Student: The target is a NifU family protein from Planctomycetota. Where does the starting minibinder sit on it?

Target sequence: MSNARNLPTDVTTAADAGSPTKFPSAKEVQRVLELVRPAVREDGGDVEFVSIDDDGLVKVRFHGACVGCPSAGMTLHHGIERALRTELGAGIRVESVP

Starting binder: SRRRRRILRRVRRKLLRRRGAPLPAFLVHVSHTAGKAAYEVEAFSNLSPRERREFIEAVFEIAREIARRRGIAEEVEELKRDYLANQ

Folding the sequences together gives this model.
Amino acid sequence: MSNARNLPTDVTTAADAGSPTKFPSAKEVQRVLELVRPAVREDGGDVEFVSIDDDGLVKVRFHGACVGCPSAGMTLHHGIERALRTELGAGIRVESVP
Amino acid sequence: SRRRRRILRRVRRKLLRRRGAPLPAFLVHVSHTAGKAAYEVEAFSNLSPRERREFIEAVFEIAREIARRRGIAEEVEELKRDYLANQ
Repeated sequence: MSNARNLPTDVTTAADAGSPTKFPSAKEVQRVLELVRPAVREDGGDVEFVSIDDDGLVKVRFHGACVGCPSAGMTLHHGIERALRTELGAGIRVESVP
Repeated sequence: SRRRRRILRRVRRKLLRRRGAPLPAFLVHVSHTAGKAAYEVEAFSNLSPRERREFIEAVFEIAREIARRRGIAEEVEELKRDYLANQ
């Protein structure tokens, strides 16, 4: 009786605060990454999808001319991460892996 | 400065090739191209922070001109602000 008013009414806040069920699938991430791969390939590199975890962290791997490139961080954050957040949700974060 | 002008001509060609790409792809292309071009200039020239910023702004001006023809210049401006804020 009283619990319906209050404890599940954490409902008023917690469920909206970042439901894990709102993070995209690996397939949705890969779809967005396919849109951006041509630009990277033009310069002799590539970017590979590795994983997405339950916290919305996407891991990618650079290949070819993009490996060790001083500008790779700008491509990662101002290109890929920005695109993923815009298309699939602001909770998405991206890291590159070796 | 002859090398710098050559790099900017290459930037223009690269961006024009993808001018019709979906918006997210075009914006990634701009970020990627700007980073590679700045790195290329720095390989042969010691740029002051001001000169580096001016070069990056020149790249974004090219991108903005191309973007204006399809009505997405504001999106390029927003990207430029984000890009330069994290220098």

Tutor: On a helical surface, where the target's nonpolar Leu35, Val36, Pro38 and Ala39 lie beside acidic Glu42 and Asp43, and a second stretch supplies Thr75, His78 and Arg82. All structures and binding outcomes here are computed, not measured.

Student: The first round is p.Val28Tyr + p.Leu79Phe. Binder Val28, in helix 2, touches target Val36 and Gly79, while Leu79, in helix 4, meets target Arg82. What happens?

Tutor: The modelled interaction gets much weaker. Phe79 still meets Arg82, and Tyr28 reaches more of the target, hydrogen bonding to its Asp43. But the binder shifts and its Arg17 loses a salt bridge, perhaps to accommodate the added bulk.

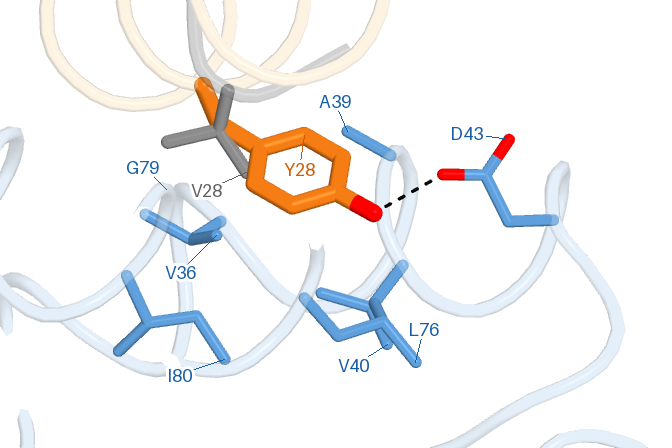
Binder p.Val28Tyr, with the old side chain gray and the new one orange, among target residues in blue, including Val36, Asp43 and Leu76. Each close-up shows one of several predicted models, with close polar atoms joined by dashes; only those that persist from model to model count as bonds in the text.

Student: What about p.Arg17Ile + p.Ala25Phe? Arg17, in helix 1, pairs with target Glu42, and Ala25, in helix 2, touches target Leu35.

Tutor: The calculation strongly disfavors it. Phe25 contacts target Val32, Leu35 and Val36, but Ile17 has no lasting partner. The lost salt bridge or crowding by the ring could be responsible.

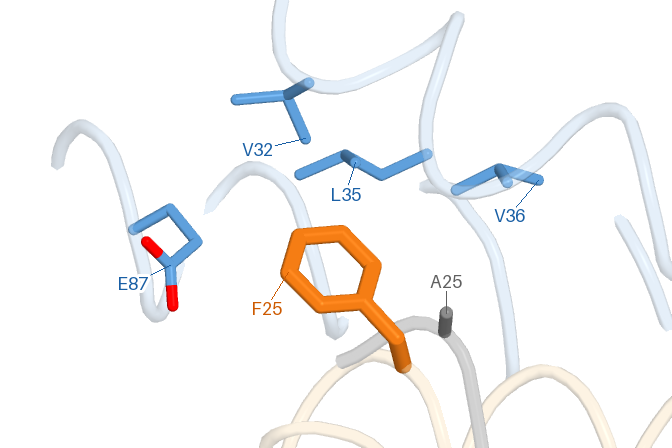
Binder p.Ala25Phe with target Val32, Leu35 and Val36.

Student: And p.Gly35Asn, where the helix 2 glycine only grazes target Ser71?

Tutor: That is predicted to impair binding. Asn35 meets target Ser71 and Thr75, but binder Ser31 loses its hold on target His78, suggesting that the helix sits differently.

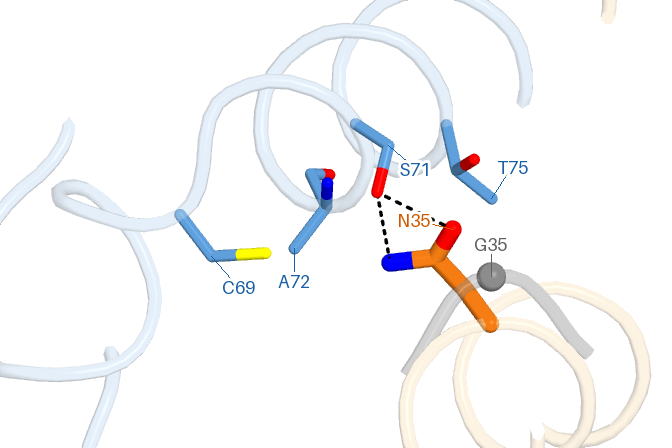
Binder p.Gly35Asn with target Ser71, Ala72 and Thr75.

Student: How does p.Ala25Ile + p.Tyr83Phe fare? Ala25 rests against target Leu35, and Tyr83, in helix 4, against target Met74 and His78.

Tutor: It is expected to be a much weaker binder. Ile25 adds target Val36, Phe83 keeps only Met74, and binder Ser31 loses its hydrogen bond. Branched isoleucine may fit poorly, though neither replacement is isolated here.

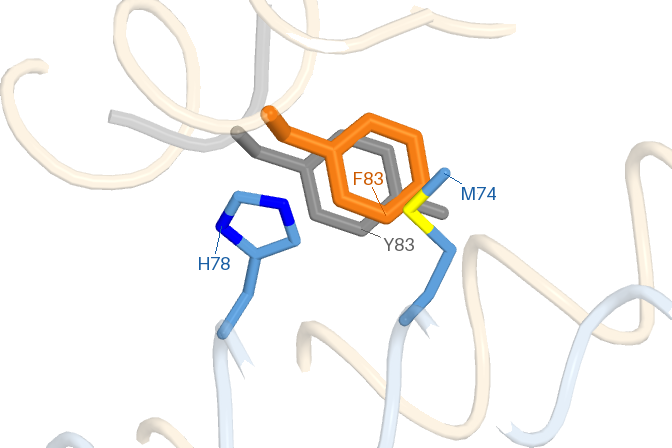
Binder p.Tyr83Phe with target Met74 and His78.

Student: Binder Ser31, in helix 2, touches target His78 and hydrogen bonds to its backbone. What does p.Ser31Gly do?

Tutor: It greatly weakens the modelled interaction. Gly31 hardly reaches His78, and binder Asn86 loses that contact too. Glycine has no hydroxyl and tends to loosen helices, and both effects probably matter.

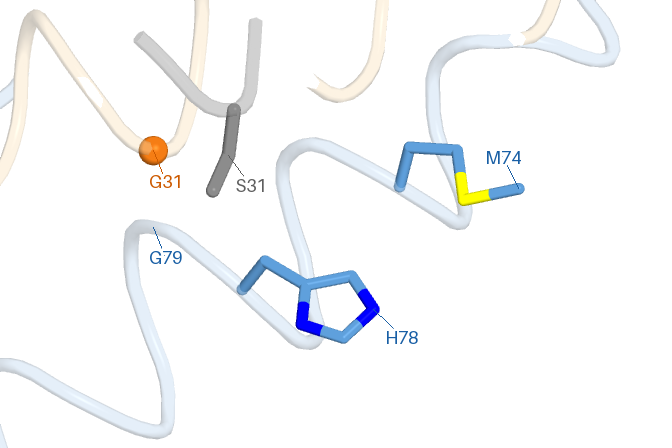
Binder p.Ser31Gly with target Met74, His78 and Gly79.

Student: Then p.Arg18Phe? Arg18, in helix 1, contacts target Pro38, hydrogen bonds to its backbone and forms a salt bridge with target Glu42.

Tutor: The calculation favors it, so it becomes the running best. Phe18 lies against target Pro38 and Ala39, while binder Pro22 and Pro24 gain contact with target Leu35. Covering this nonpolar patch apparently outweighs polar bonds, for which water competes.

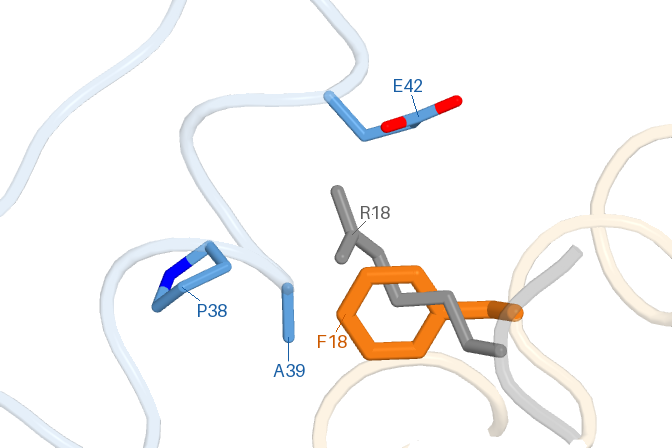
Binder p.Arg18Phe with target Pro38, Ala39 and Glu42.

Student: With Phe18 carried forward, what about p.Lys14Tyr? Lys14, in helix 1, forms a salt bridge with target Asp43.

Tutor: The modelled interaction gets weaker. Tyr14 leans on target Glu42 instead, and binder Phe18 leaves its patch. Losing both the charge pair and that packing is the likely cost.

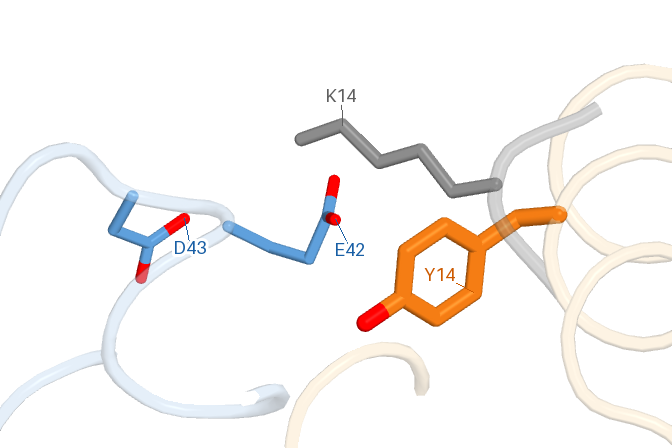
Binder p.Lys14Tyr with target Glu42 and Asp43.

Student: And p.Tyr83Phe alone, at the ring touching target Met74 and His78?

Tutor: Predicted binding is about unchanged, so the running best keeps tyrosine. Phe83 makes the same contacts, suggesting that the hydroxyl adds little and that Ile25 was the trouble in the earlier pair.

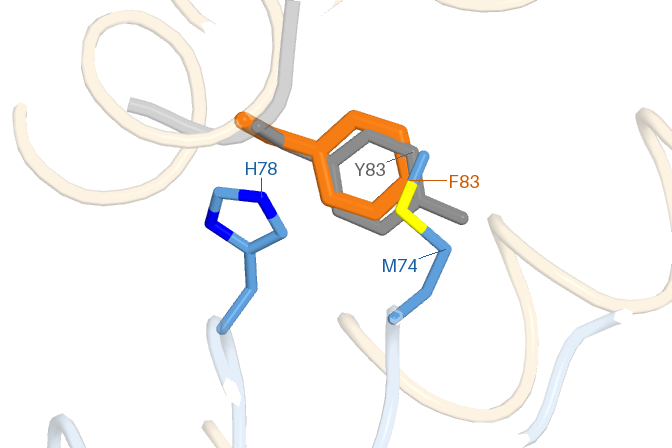
Binder p.Tyr83Phe beside target Met74 and His78.

Student: Next is p.Pro24Trp + p.Asp82His. Pro24, in helix 2, touches target Leu35, and Asp82, in helix 4, pairs with target Arg82.

Tutor: This is predicted to impair binding severely. The binder cannot be placed reliably, so there are no new contacts to explain why. A bulky ring and a missing negative charge are both plausible causes.

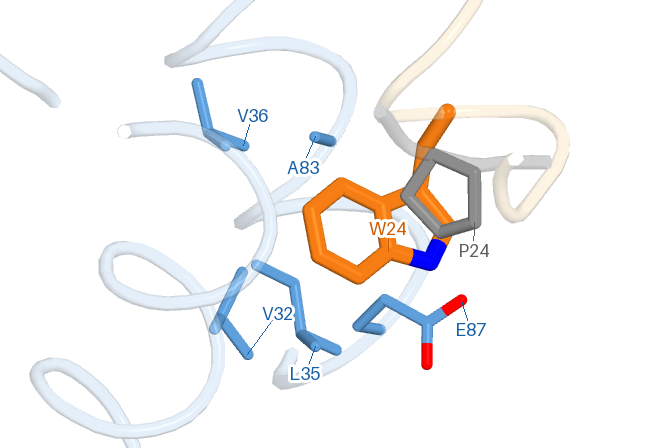
Binder p.Pro24Trp with target Leu35, Ala83 and Glu87.

Student: What of p.Ala25Asn + p.Leu79Ala? Ala25 now just skims target Leu35, Val36 and Ala39, and Leu79 lies against target Arg82.

Tutor: A much weaker binder is expected. Asn25 hydrogen bonds to the Leu35 backbone, but Ala79 scarcely reaches Arg82, and binder Ser31 and Tyr83 lose packing with target His78. Either replacement could loosen that side.

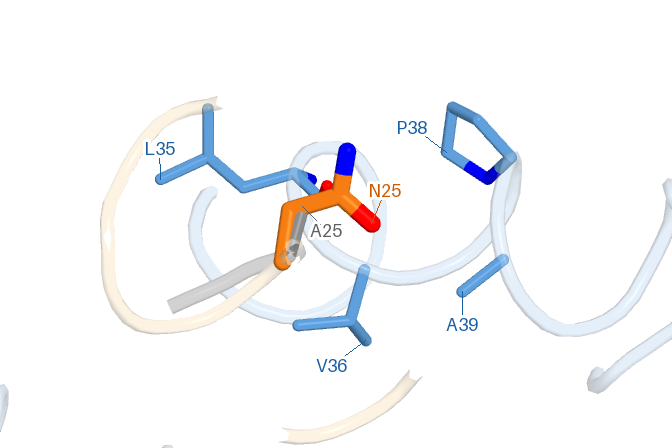
Binder p.Ala25Asn with target Leu35, Val36 and Ala39.

Student: And p.Ala25Trp alone, at that same lightly touching position?

Tutor: It is heavily disfavored by the calculation. Trp25 covers target Leu35, Val36, Pro38 and Ala39, while binder Phe18 and Pro22 lose their contacts there. It seems to compete with its own neighbors for space.

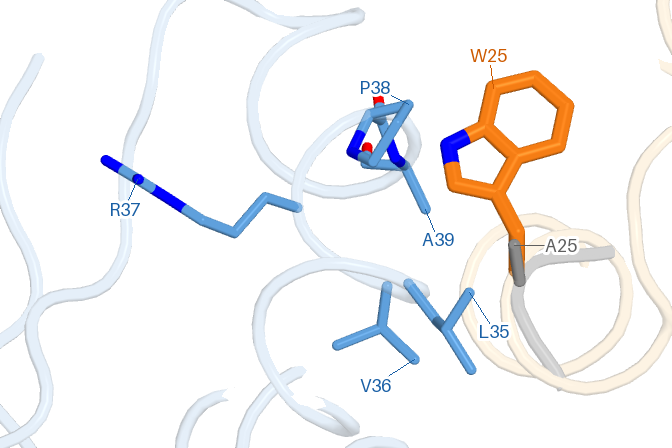
Binder p.Ala25Trp with target Leu35, Val36, Pro38 and Ala39.

Student: What does p.Phe18Asp do, replacing the ring on target Pro38 and Ala39?

Tutor: It weakens the modelled interaction. Asp18 gives up that packing and puts a negative charge near target Glu42, which probably repels it.

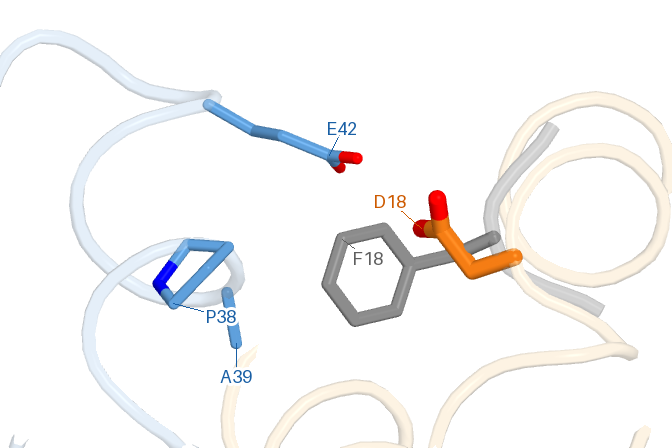
Binder p.Phe18Asp with target Pro38, Ala39 and Glu42.

Student: How about p.Gly35His + p.Tyr83Trp? Gly35 is just within reach of target Ser71, and Tyr83 contacts target Met74 and His78.

Tutor: The calculation finds little difference, and the running best stays. His35 meets target Ser71 and Thr75, whereas Trp83 has no stable contact and binder Ser31 lets go of His78. Gains and losses may cancel.

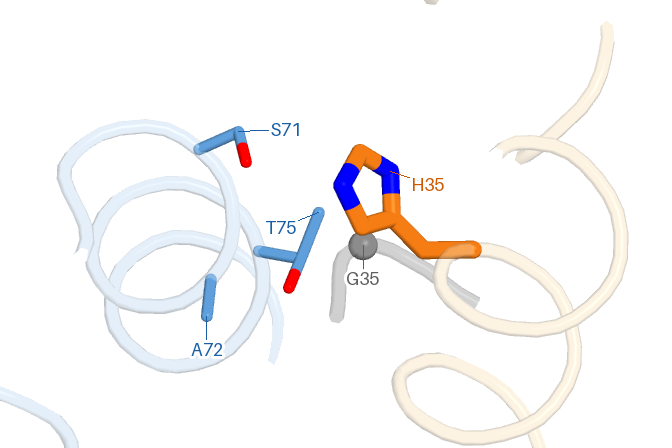
Binder p.Gly35His with target Ser71, Ala72 and Thr75.

Student: And p.Pro24Val + p.Tyr83Phe, with the proline on target Leu35 and the tyrosine on target Met74 and His78?

Tutor: That is expected to be a weaker binder. Phe83 keeps its contacts and Val24 adds target Ala83 and Glu87, but binder Pro22 loses Leu35. Since Phe83 alone is neutral, valine is the likely cause, perhaps because proline's rigidity positions the adjoining loop.

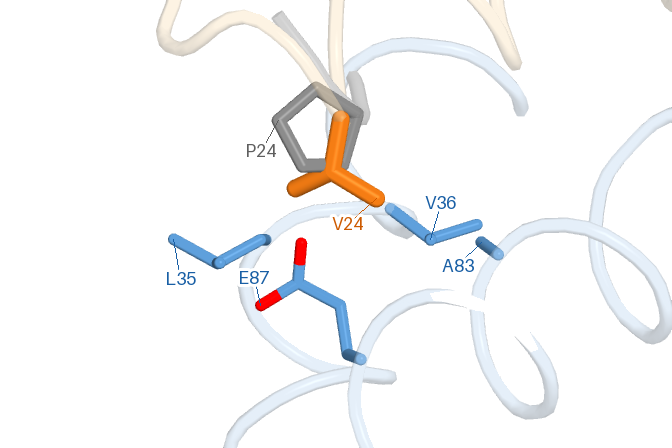
Binder p.Pro24Val with target Leu35, Ala83 and Glu87.

Student: What if p.Phe18His changes the ring lying on target Pro38 and Ala39?

Tutor: The modelled interaction gets far weaker. His18 hydrogen bonds to target Glu42 instead, and binder Pro22 and Pro24 leave target Leu35. A polar ring seems a poor cover for the patch, though the contacts don't explain why it costs more than aspartate.

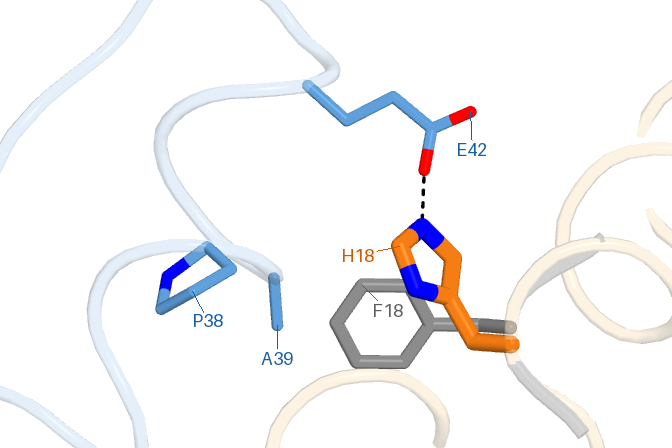
Binder p.Phe18His with target Pro38, Ala39 and Glu42.

Student: How does the round with p.Leu27Gln + p.Gly35Thr go? Both are in helix 2, with Leu27 brushing target Arg82 and Gly35 brushing target Ser71.

Tutor: The pair is predicted to improve binding greatly and joins the running best. Gln27 hydrogen bonds to Arg82, and Thr35 nestles against target Ser71, Ala72 and Thr75, hydrogen bonding to the last. Binder His32 gains target Ala72 and Leu76, and binder Asp82 bonds to target His78 as Ser31 releases it. The new hydrogen bonds plausibly help, but neither replacement can be credited alone.

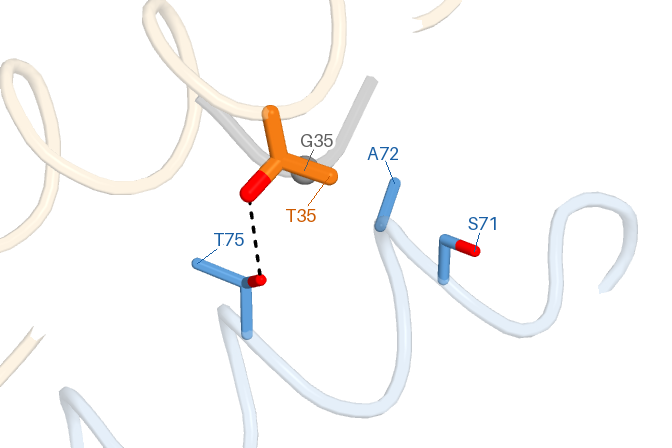
Binder p.Gly35Thr with target Ser71, Ala72 and Thr75.

Student: Which design is best overall?

Tutor: The one carrying p.Arg18Phe + p.Leu27Gln + p.Gly35Thr. Its interface is modelled with confidence, and it is expected to be a much stronger binder than the start.

Final binder: SRRRRRILRRVRRKLLRFRGAPLPAFQVHVSHTATKAAYEVEAFSNLSPRERREFIEAVFEIAREIARRRGIAEEVEELKRDYLANQ

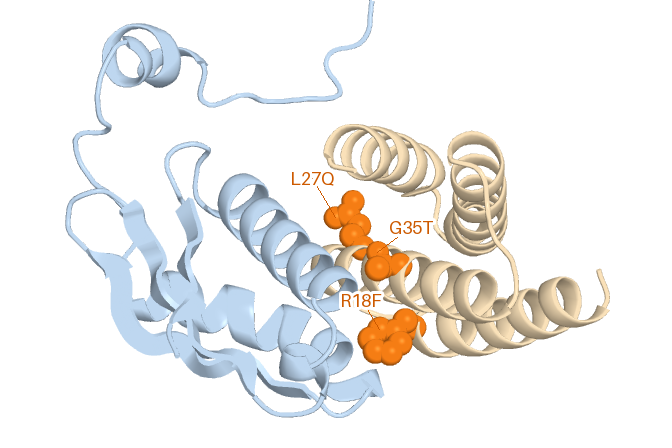
The final complex, with the target pale blue, the binder pale orange and the side chains that differ from the start as orange spheres.

Student: So what does this target want from a binder?

Tutor: The predictions favor a nonpolar ring at binder position 18 over target Pro38 and Ala39, with binder Pro22 and Val28 covering target Leu35 and Val36. Positive side chains at binder positions 14, 17 and 36 match the target's Glu42 and Asp43. On the other stretch, they favor binder Gln27 and Thr35 together, hydrogen bonding to target Arg82 and Thr75, while binder Leu79 and Asp82 also hold Arg82.

They favor keeping the binder's Pro24, Ser31 and small Ala25, and disfavor aspartate or histidine at 18, glycine at 31, asparagine at 35 and designs that give up the charges at 14, 17 or 82. Extra bulk at 25, and possibly 28, looks best avoided, since a side chain can gain contacts while costing its neighbors theirs.